Designing a minibinder against a Lactiplantibacillus bacteriocin immunity protein

A tryptophan stands out from a helix of the target, a bacteriocin immunity protein from Lactiplantibacillus, in a mostly helical site that mixes nonpolar patches with lysines and arginines. The binder is a helical miniprotein of 82 residues. All structures and effects on binding described here come from computation rather than measurement.

Target sequence, possibly one domain of the protein: MNKNDKAKRLMQQIDVAYNDPEVKQDAQVRADLLRYAMELDKNGNYLLIATKVNGMAMRVMRDHMHQPLQAINTLYTQTARTSEYYWGVAAASIFSGLW

Starting binder: VTFKEQLEFAKKMLEGKIDFSNASPKEKELMAAFAEDLDEILDENSENYKFLKKYFSKSPKLEKGFDRIIEALRKAEEEEEE

A model of the two together, with the target as the first chain:
């Protein structure tokens, strides 16, 4: 799968969450999702944007433990592998420099 | 998450003290906060980049670590474009 296809998929995943009826009731989450979509559209950087989305989703899941936003739980799962890869690159660069 | 906490986390990260595969809930929160600024941190013309570069320049080891992580992340982003 090439970068354009990955960015398209991520945009679709963000769009689904943005239009979710429960998410629409949370202005801050909607604002964050819109910002990520705009950044992704501008630069195509799916690695960084997926990592940002995953981090936001994690914080929202913690903040909404009483009333879970299922669309955000889904988005967290959808972005987890990409986020782990991006942080893995960071970790590898640090270990290489230490030796 | 305060600015001071983010700086201390960044220093620990560059020192190799953070295990990303087993990050605590607090460390994951710090990682998420750090990620929000990464596009600026990766941009050498930004105030965030300039501040961190100056902050870590007091230690050659930390400065080299900062430069290495920036280059590695930029390279990963470029490879995915190809």
């Amino acid at each position: 799968m090439n970068k354009n296809d990955k960015a398209k998929r991520l945009m679709q995943q963000i769009d689904v969450a943005y239009n979710d009826p429960e998410v629409k009731q949370d202005a801050q989450v909607r604002a964050d999702l819109l910002r990520y979509a705009m950044e992704l559209d501008k630069n195509g950087n799916y690695l960084l944007i997926a990592t940002k989305v995953n981090g936001m989703a994690m914080r929202v899941m913690r903040d909404h433990m009483h009333q879970p936003l299922q669309a955000i739980n889904t988005l967290y799962t959808q972005t987890a592998r990409t986020s782990e890869y991006y942080w893995g690159v960071a970790a590898a660069s640090i270990f290489s420099g230490l030796w | 998450v305060t600015f001071k906490e983010q700086l201390e986390f960044a220093k620990k990260m560059l020192e190799g003290k953070i295990d990303f595969s087993n990050a605590s809930p607090k460390e994951k929160e710090l990682m998420a906060a750090f990620a929000e600024d990464l596009d600026e941190i990766l941009d050498e013309n930004s105030e965030n980049y300039k501040f961190l570069k100056k902050y870590f320049s007091k230690s050659p080891k930390l400065e080299k670590g900062f430069d290495r992580i920036i280059e590695a992340l930029r390279k990963a982003e470029e490879e995915e474009e190809e």

At the start, the binder's Phe20, Met31 and Phe34 lie against that tryptophan, the target's Trp87. Binder helix 1 touches the target's Ile94, helix 2 presents acidic side chains to Lys52, Arg59 and Arg62, and helix 4 runs along the stretch from Tyr86 to Gly97. Each trial makes one or more replacements in the parent, the best design up to that point, and is compared with it.

The first trial combines A35N, I69V and L73W, and predicted affinity increases. In binder helix 2, Ala35 only grazes the target, whereas Asn35 rests on the target's Thr51 and hydrogen-bonds to Asn54, Ser83 and Trp87. An amide can both donate and accept hydrogen bonds, which suits this polar cluster. In helix 4, Val69 keeps the contacts of Ile69 with the target's Ala90 and Ile94. Trp73 stays on Tyr86 and Ala90, trades Val89 for Trp87 and hydrogen-bonds to the backbone of Tyr86. Elsewhere, the binder's Phe9 reaches Trp87, while its Glu36 loses the target's Arg35 and Tyr36. The credit belongs to the set, and all three replacements enter the parent.

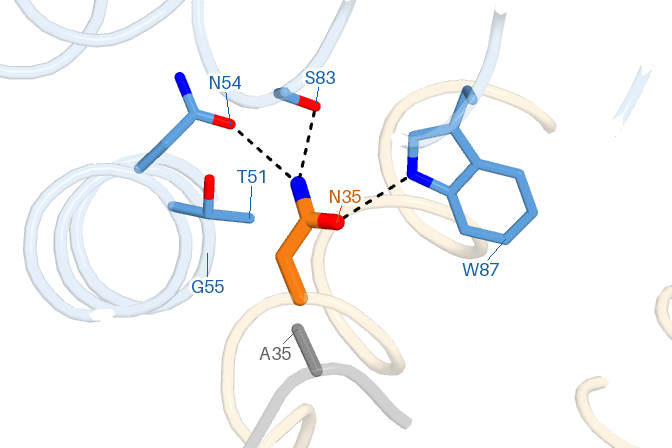
A35N among the target's Thr51, Asn54, Ser83 and Trp87, with the old side chain in gray, the new one in orange and target residues in blue. Throughout, dashed lines are the polar contacts of just the one model drawn; the text counts only contacts that most of the models share.

M31L, in helix 2, brings a large predicted loss. Leucine lies against the target's Trp87 just as methionine does, but the binder's Phe9 loses that ring and its Glu29 loses Met58, although Leu14 gains Ile94. A branched side chain may fit less easily here than a flexible, unbranched one and so disturb its neighbors. Met31 stays.

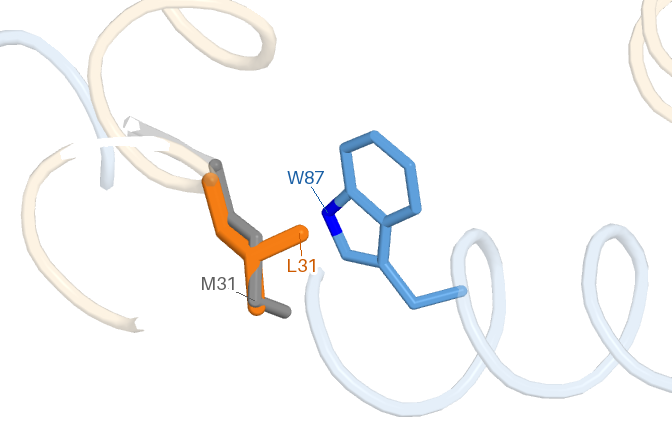
M31L beside the target's Trp87.

K28M is predicted to diminish binding sharply. Lys28, also in helix 2, merely brushes the target's Met58, and the variant cannot be placed on the target with confidence. So light a contact does not explain the result. The lysine's charge may matter to the binder itself, and it is retained.

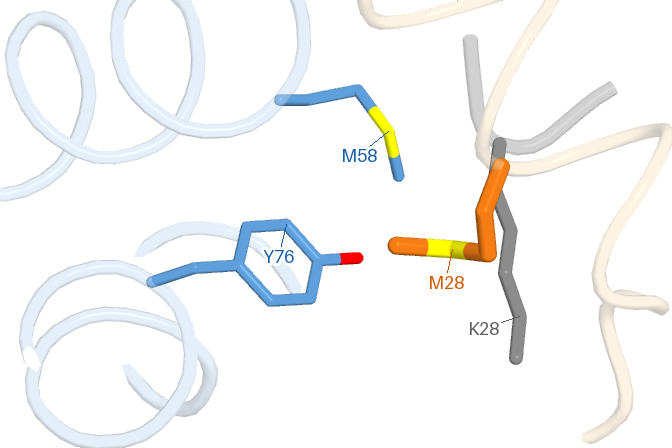
K28M near the target's Met58 and Tyr76, with the variant laid onto the parent's pose.

With V69N, E81Q and E82L together, predicted affinity is far lower. No reliable binding arrangement emerges. In the parent, Val69 sits on the target's nonpolar Ala90 and Ile94, where an amide would find few partners. Glu81 and Glu82, at the binder's C-terminal end, only skim the target's Lys3, though replacing them also removes negative charge near it. Either change could contribute, and the parent stands.

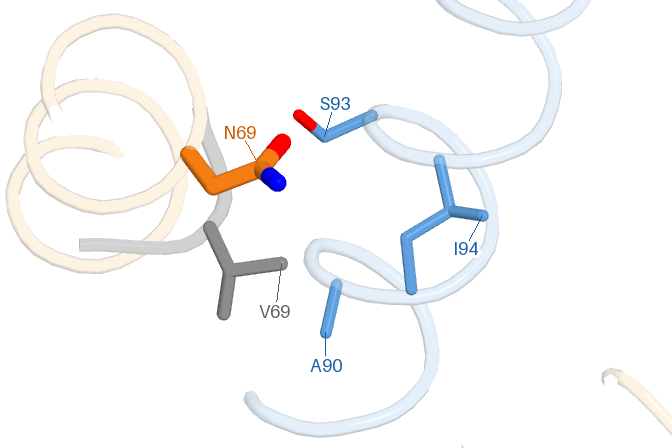
V69N near the target's Ala90, Ser93 and Ile94, superposed on the parent's pose.

The combination of A32V, R68E and V69A is predicted to be very harmful, and leaves the binder's position uncertain. The parent's Ala32 lies close against the target's Gly55 and Met58, where valine may be crowded. Arg68 touches Gly97 and makes a backbone hydrogen bond with Ser93, and glutamate would shorten this side chain and reverse its charge. Alanine at 69 would cover less of Ala90 and Ile94. These effects cannot be separated, and none of the replacements is kept.

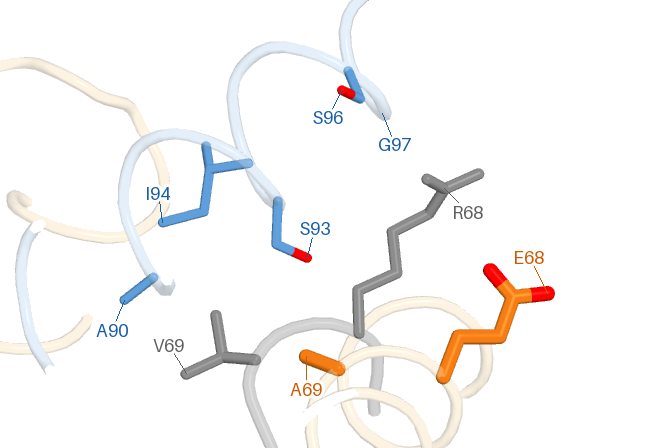
V69A and R68E near the target's Ala90, Ser93, Ile94 and Gly97, overlaid on the parent's pose.

Predicted affinity decreases steeply with V69Y alone. Valine contacts the target's Ala90 and Ile94, while tyrosine keeps Ala90 but meets Trp87 in place of Ile94. The binder's Glu29 also loses Met58. The ring appears too large for the place that valine fills, and its contact with the tryptophan does not seem to compensate. Val69 remains.

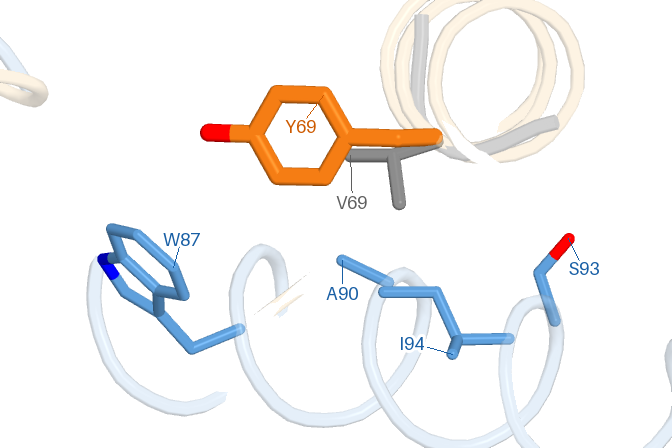
V69Y among the target's Trp87, Ala90, Ser93 and Ile94.

F20V, in the loop between binder helices 1 and 2, gives a predicted gain. Phenylalanine touches the target's Trp87 and Ala91, and valine touches only Trp87. However, the binder's Met13 now reaches Ala90 and Ala91, and its Glu77 meets Leu48. The smaller side chain plausibly lets helix 1 settle closer to the target, with methionine taking over the surface that the ring vacates. Val20 joins the parent.

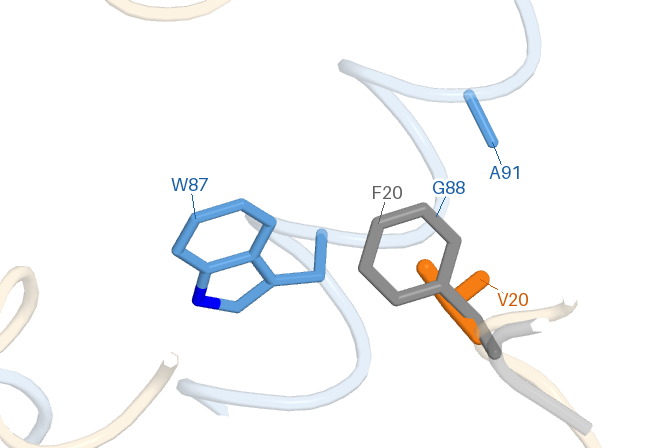
F20V beside the target's Trp87, Gly88 and Ala91.

For M13F, predicted affinity is much lower. The parent's Met13 extends from helix 1 across the target's Trp87, Ala90, Ala91 and Ile94, but the phenylalanine variant has no dependable modelled position. Both residues are nonpolar, so shape is the likely difference: methionine can bend along this surface in a way that a rigid ring cannot. The parent keeps Met13.

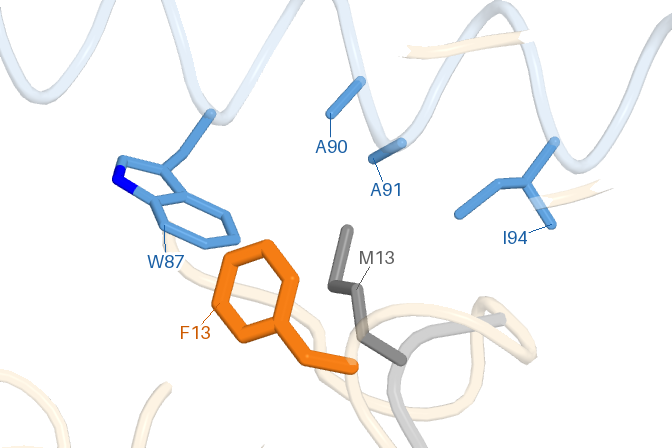
M13F near the target's Trp87, Ala90, Ala91 and Ile94, placed on the parent's pose.

Next door, L14R is predicted to be strongly harmful. Leu14 makes a hydrophobic contact with the target's Ile94, and with arginine the complex is no longer modelled convincingly. A charged group against isoleucine would probably give up water without gaining a partner. Leucine is retained.

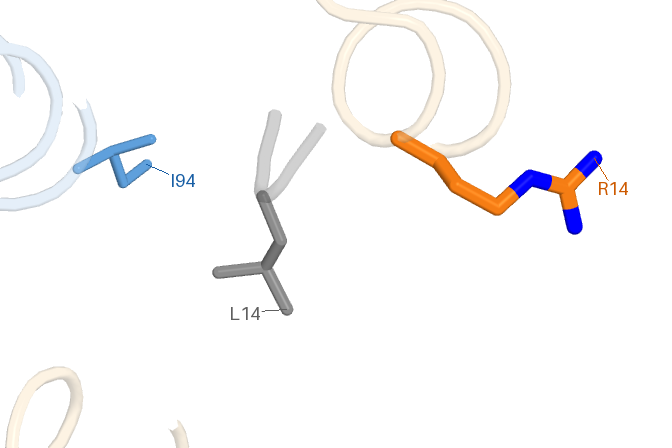
L14R near the target's Ile94, with the variant set onto the parent's pose.

E29Y produces a large predicted loss. From helix 2, Glu29 leans on the target's Met58 and forms a salt bridge with Arg62. The variant yields no trustworthy arrangement to inspect. Tyrosine could in principle cover methionine, but it lacks the negative charge, which suggests that the pairing with arginine matters. Glu29 stays.

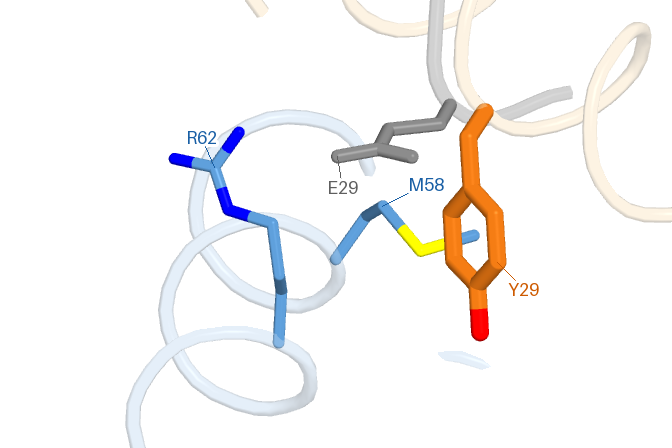
E29Y near the target's Met58 and Arg62, superposed on the parent's pose.

When K28S, E29D and E82Q are made together, predicted affinity falls a long way, and the binding mode is unresolved. Aspartate preserves the charge of Glu29 but is one carbon shorter, so it may struggle to span the target's Met58 and Arg62. Lys28 has only glancing contact with Met58 and Tyr76, as Glu82 does with Lys3. Yet replacing Lys28 alone has already carried a heavy predicted cost, so the aspartate cannot be singled out. The parent is unchanged.

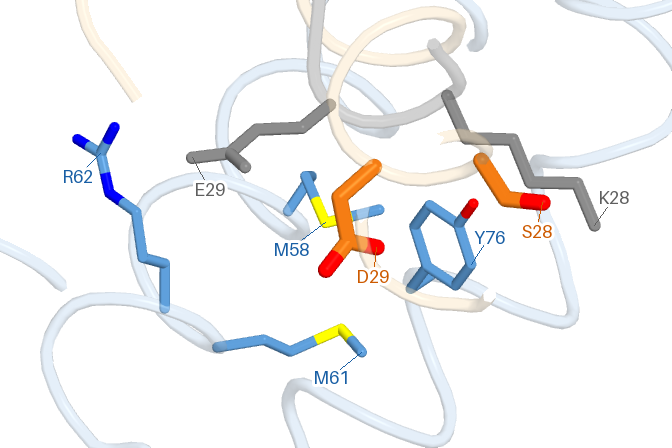
K28S and E29D near the target's Met58, Arg62 and Tyr76, overlaid on the parent's pose.

D39F is predicted to diminish binding greatly. Asp39, in binder helix 2, rests against the target's Leu48 and Lys52 and forms a salt bridge with the lysine, while sitting near the like charge of the target's Glu39. Phenylalanine keeps the packing and removes that repulsion, but gives up the salt bridge. The pairing with Lys52 seems to be worth more than the repulsion costs, and Asp39 is kept.

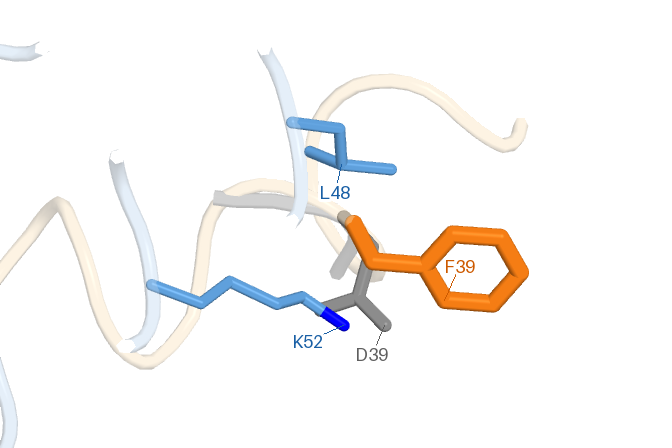
D39F beside the target's Leu48 and Lys52.

N35A, V69I and W73L, which restore the starting residues while leaving Val20 in place, make predicted affinity far lower. Ala35 touches the target's Lys52 but has none of the asparagine's hydrogen bonds to Asn54, Ser83 and Trp87. Ile69 meets the same residues as valine. Leu73 exchanges Trp87 for Val89 and loses the bond to the Tyr86 backbone. The binder's Phe9 also leaves Trp87, and Met13 leaves Ala90 and Ala91. Glu36 regains the target's Arg35 and Tyr36, evidently without making up the difference. The parent stands.

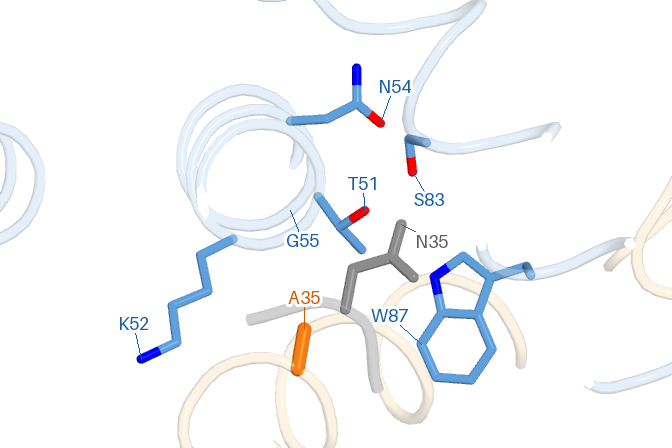
N35A among the target's Thr51, Lys52, Asn54, Ser83 and Trp87.

On its own, W73L is predicted to be harmless, with affinity about level. Leucine touches the target's Tyr86 and Val89, giving up the tryptophan's backbone hydrogen bond and its contacts with Trp87 and Ala90. Farther along helix 4, Ala76 gains Val89, while Glu80 loses its salt bridge with the target's Lys6. The large ring is thus dispensable here, which points to position 35, position 69 or a joint effect as the source of the preceding loss. The hydrogen bonds make Asn35 the likeliest contributor, though no trial isolates it. With nothing gained, the parent keeps Trp73.

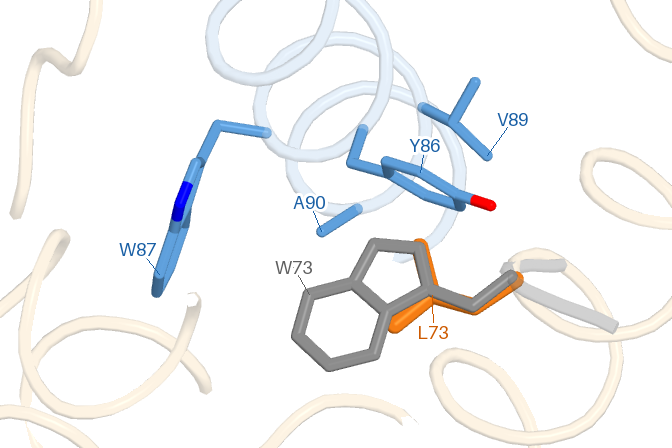
W73L beside the target's Tyr86, Trp87, Val89 and Ala90.

A large predicted loss follows K28R, E29R and L38Y, all in helix 2. The variant finds no well-defined place on the target. Arginine at 28 conserves the charge at a marginal contact, but at 29 it would face the target's Arg62 with a like charge. Tyrosine may also crowd the space that Leu38 fills against Leu48, Thr51 and Tyr86. The cause cannot be assigned to one replacement, and all are dropped.

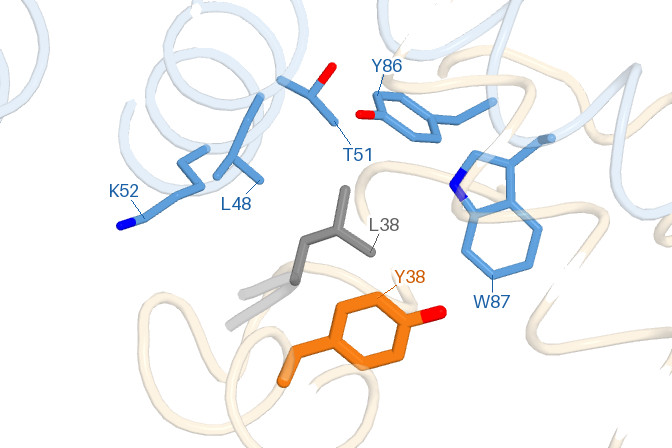
L38Y near the target's Leu48, Thr51 and Tyr86, placed on the parent's pose.

V1E, M13I and D39Y together are predicted to be severely harmful, and the modelled complex is unreliable. Val1, at the binder's N terminus, has no lasting contact with the target. Isoleucine at 13 is shorter and stiffer than the methionine that stretches from the target's Trp87 to Ile94, and tyrosine at 39 cannot form the salt bridge with Lys52. Both ideas agree with the single replacements at those positions, though their shares are unknown. None is carried forward.

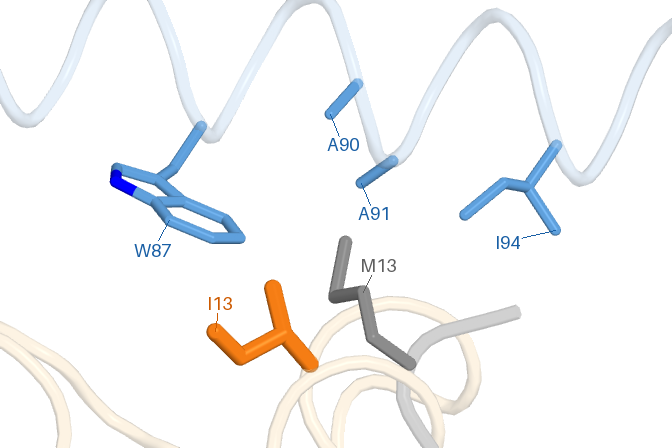
M13I near the target's Trp87, Ala90, Ala91 and Ile94, overlaid on the parent's pose.

The best design overall carries F20V, A35N, I69V and L73W. Its predicted affinity is higher than that of the starting binder, and its interface is modelled with confidence.

Final binder: VTFKEQLEFAKKMLEGKIDVSNASPKEKELMAAFNEDLDEILDENSENYKFLKKYFSKSPKLEKGFDRVIEAWRKAEEEEEE

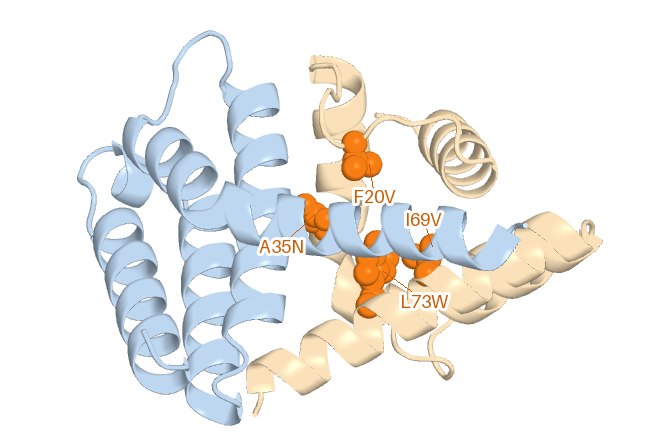
The whole final complex, with the target in pale blue, the binder in pale orange and the side chains that differ from the start as orange spheres.

The predictions favor a close-fitting nonpolar surface around the target's Trp87 and along Ala90, Ala91 and Ile94. The binder supplies it with Phe9 and Phe34, flexible methionines at 13 and 31, leucine at 14 and compact valines at 20 and 69. Position 73 accepts tryptophan or leucine. Beside this surface, they favor designs with asparagine at 35, hydrogen-bonded to the target's Asn54, Ser83 and Trp87, although its support comes only from combined replacements. They also favor acidic side chains on helix 2, with Glu29 facing the target's Arg62 and Asp39 facing Lys52, and they prefer Lys28 for reasons the contacts leave unclear.

The changes they disfavor are aromatic rings at binder positions 13, 20 and 69, leucine at 31, arginine at 14 and the exchange of either salt bridge for an aromatic side chain. In these models, the target is best served by side chains that match its shape and pair with its polar groups, and extra hydrophobic bulk is no substitute.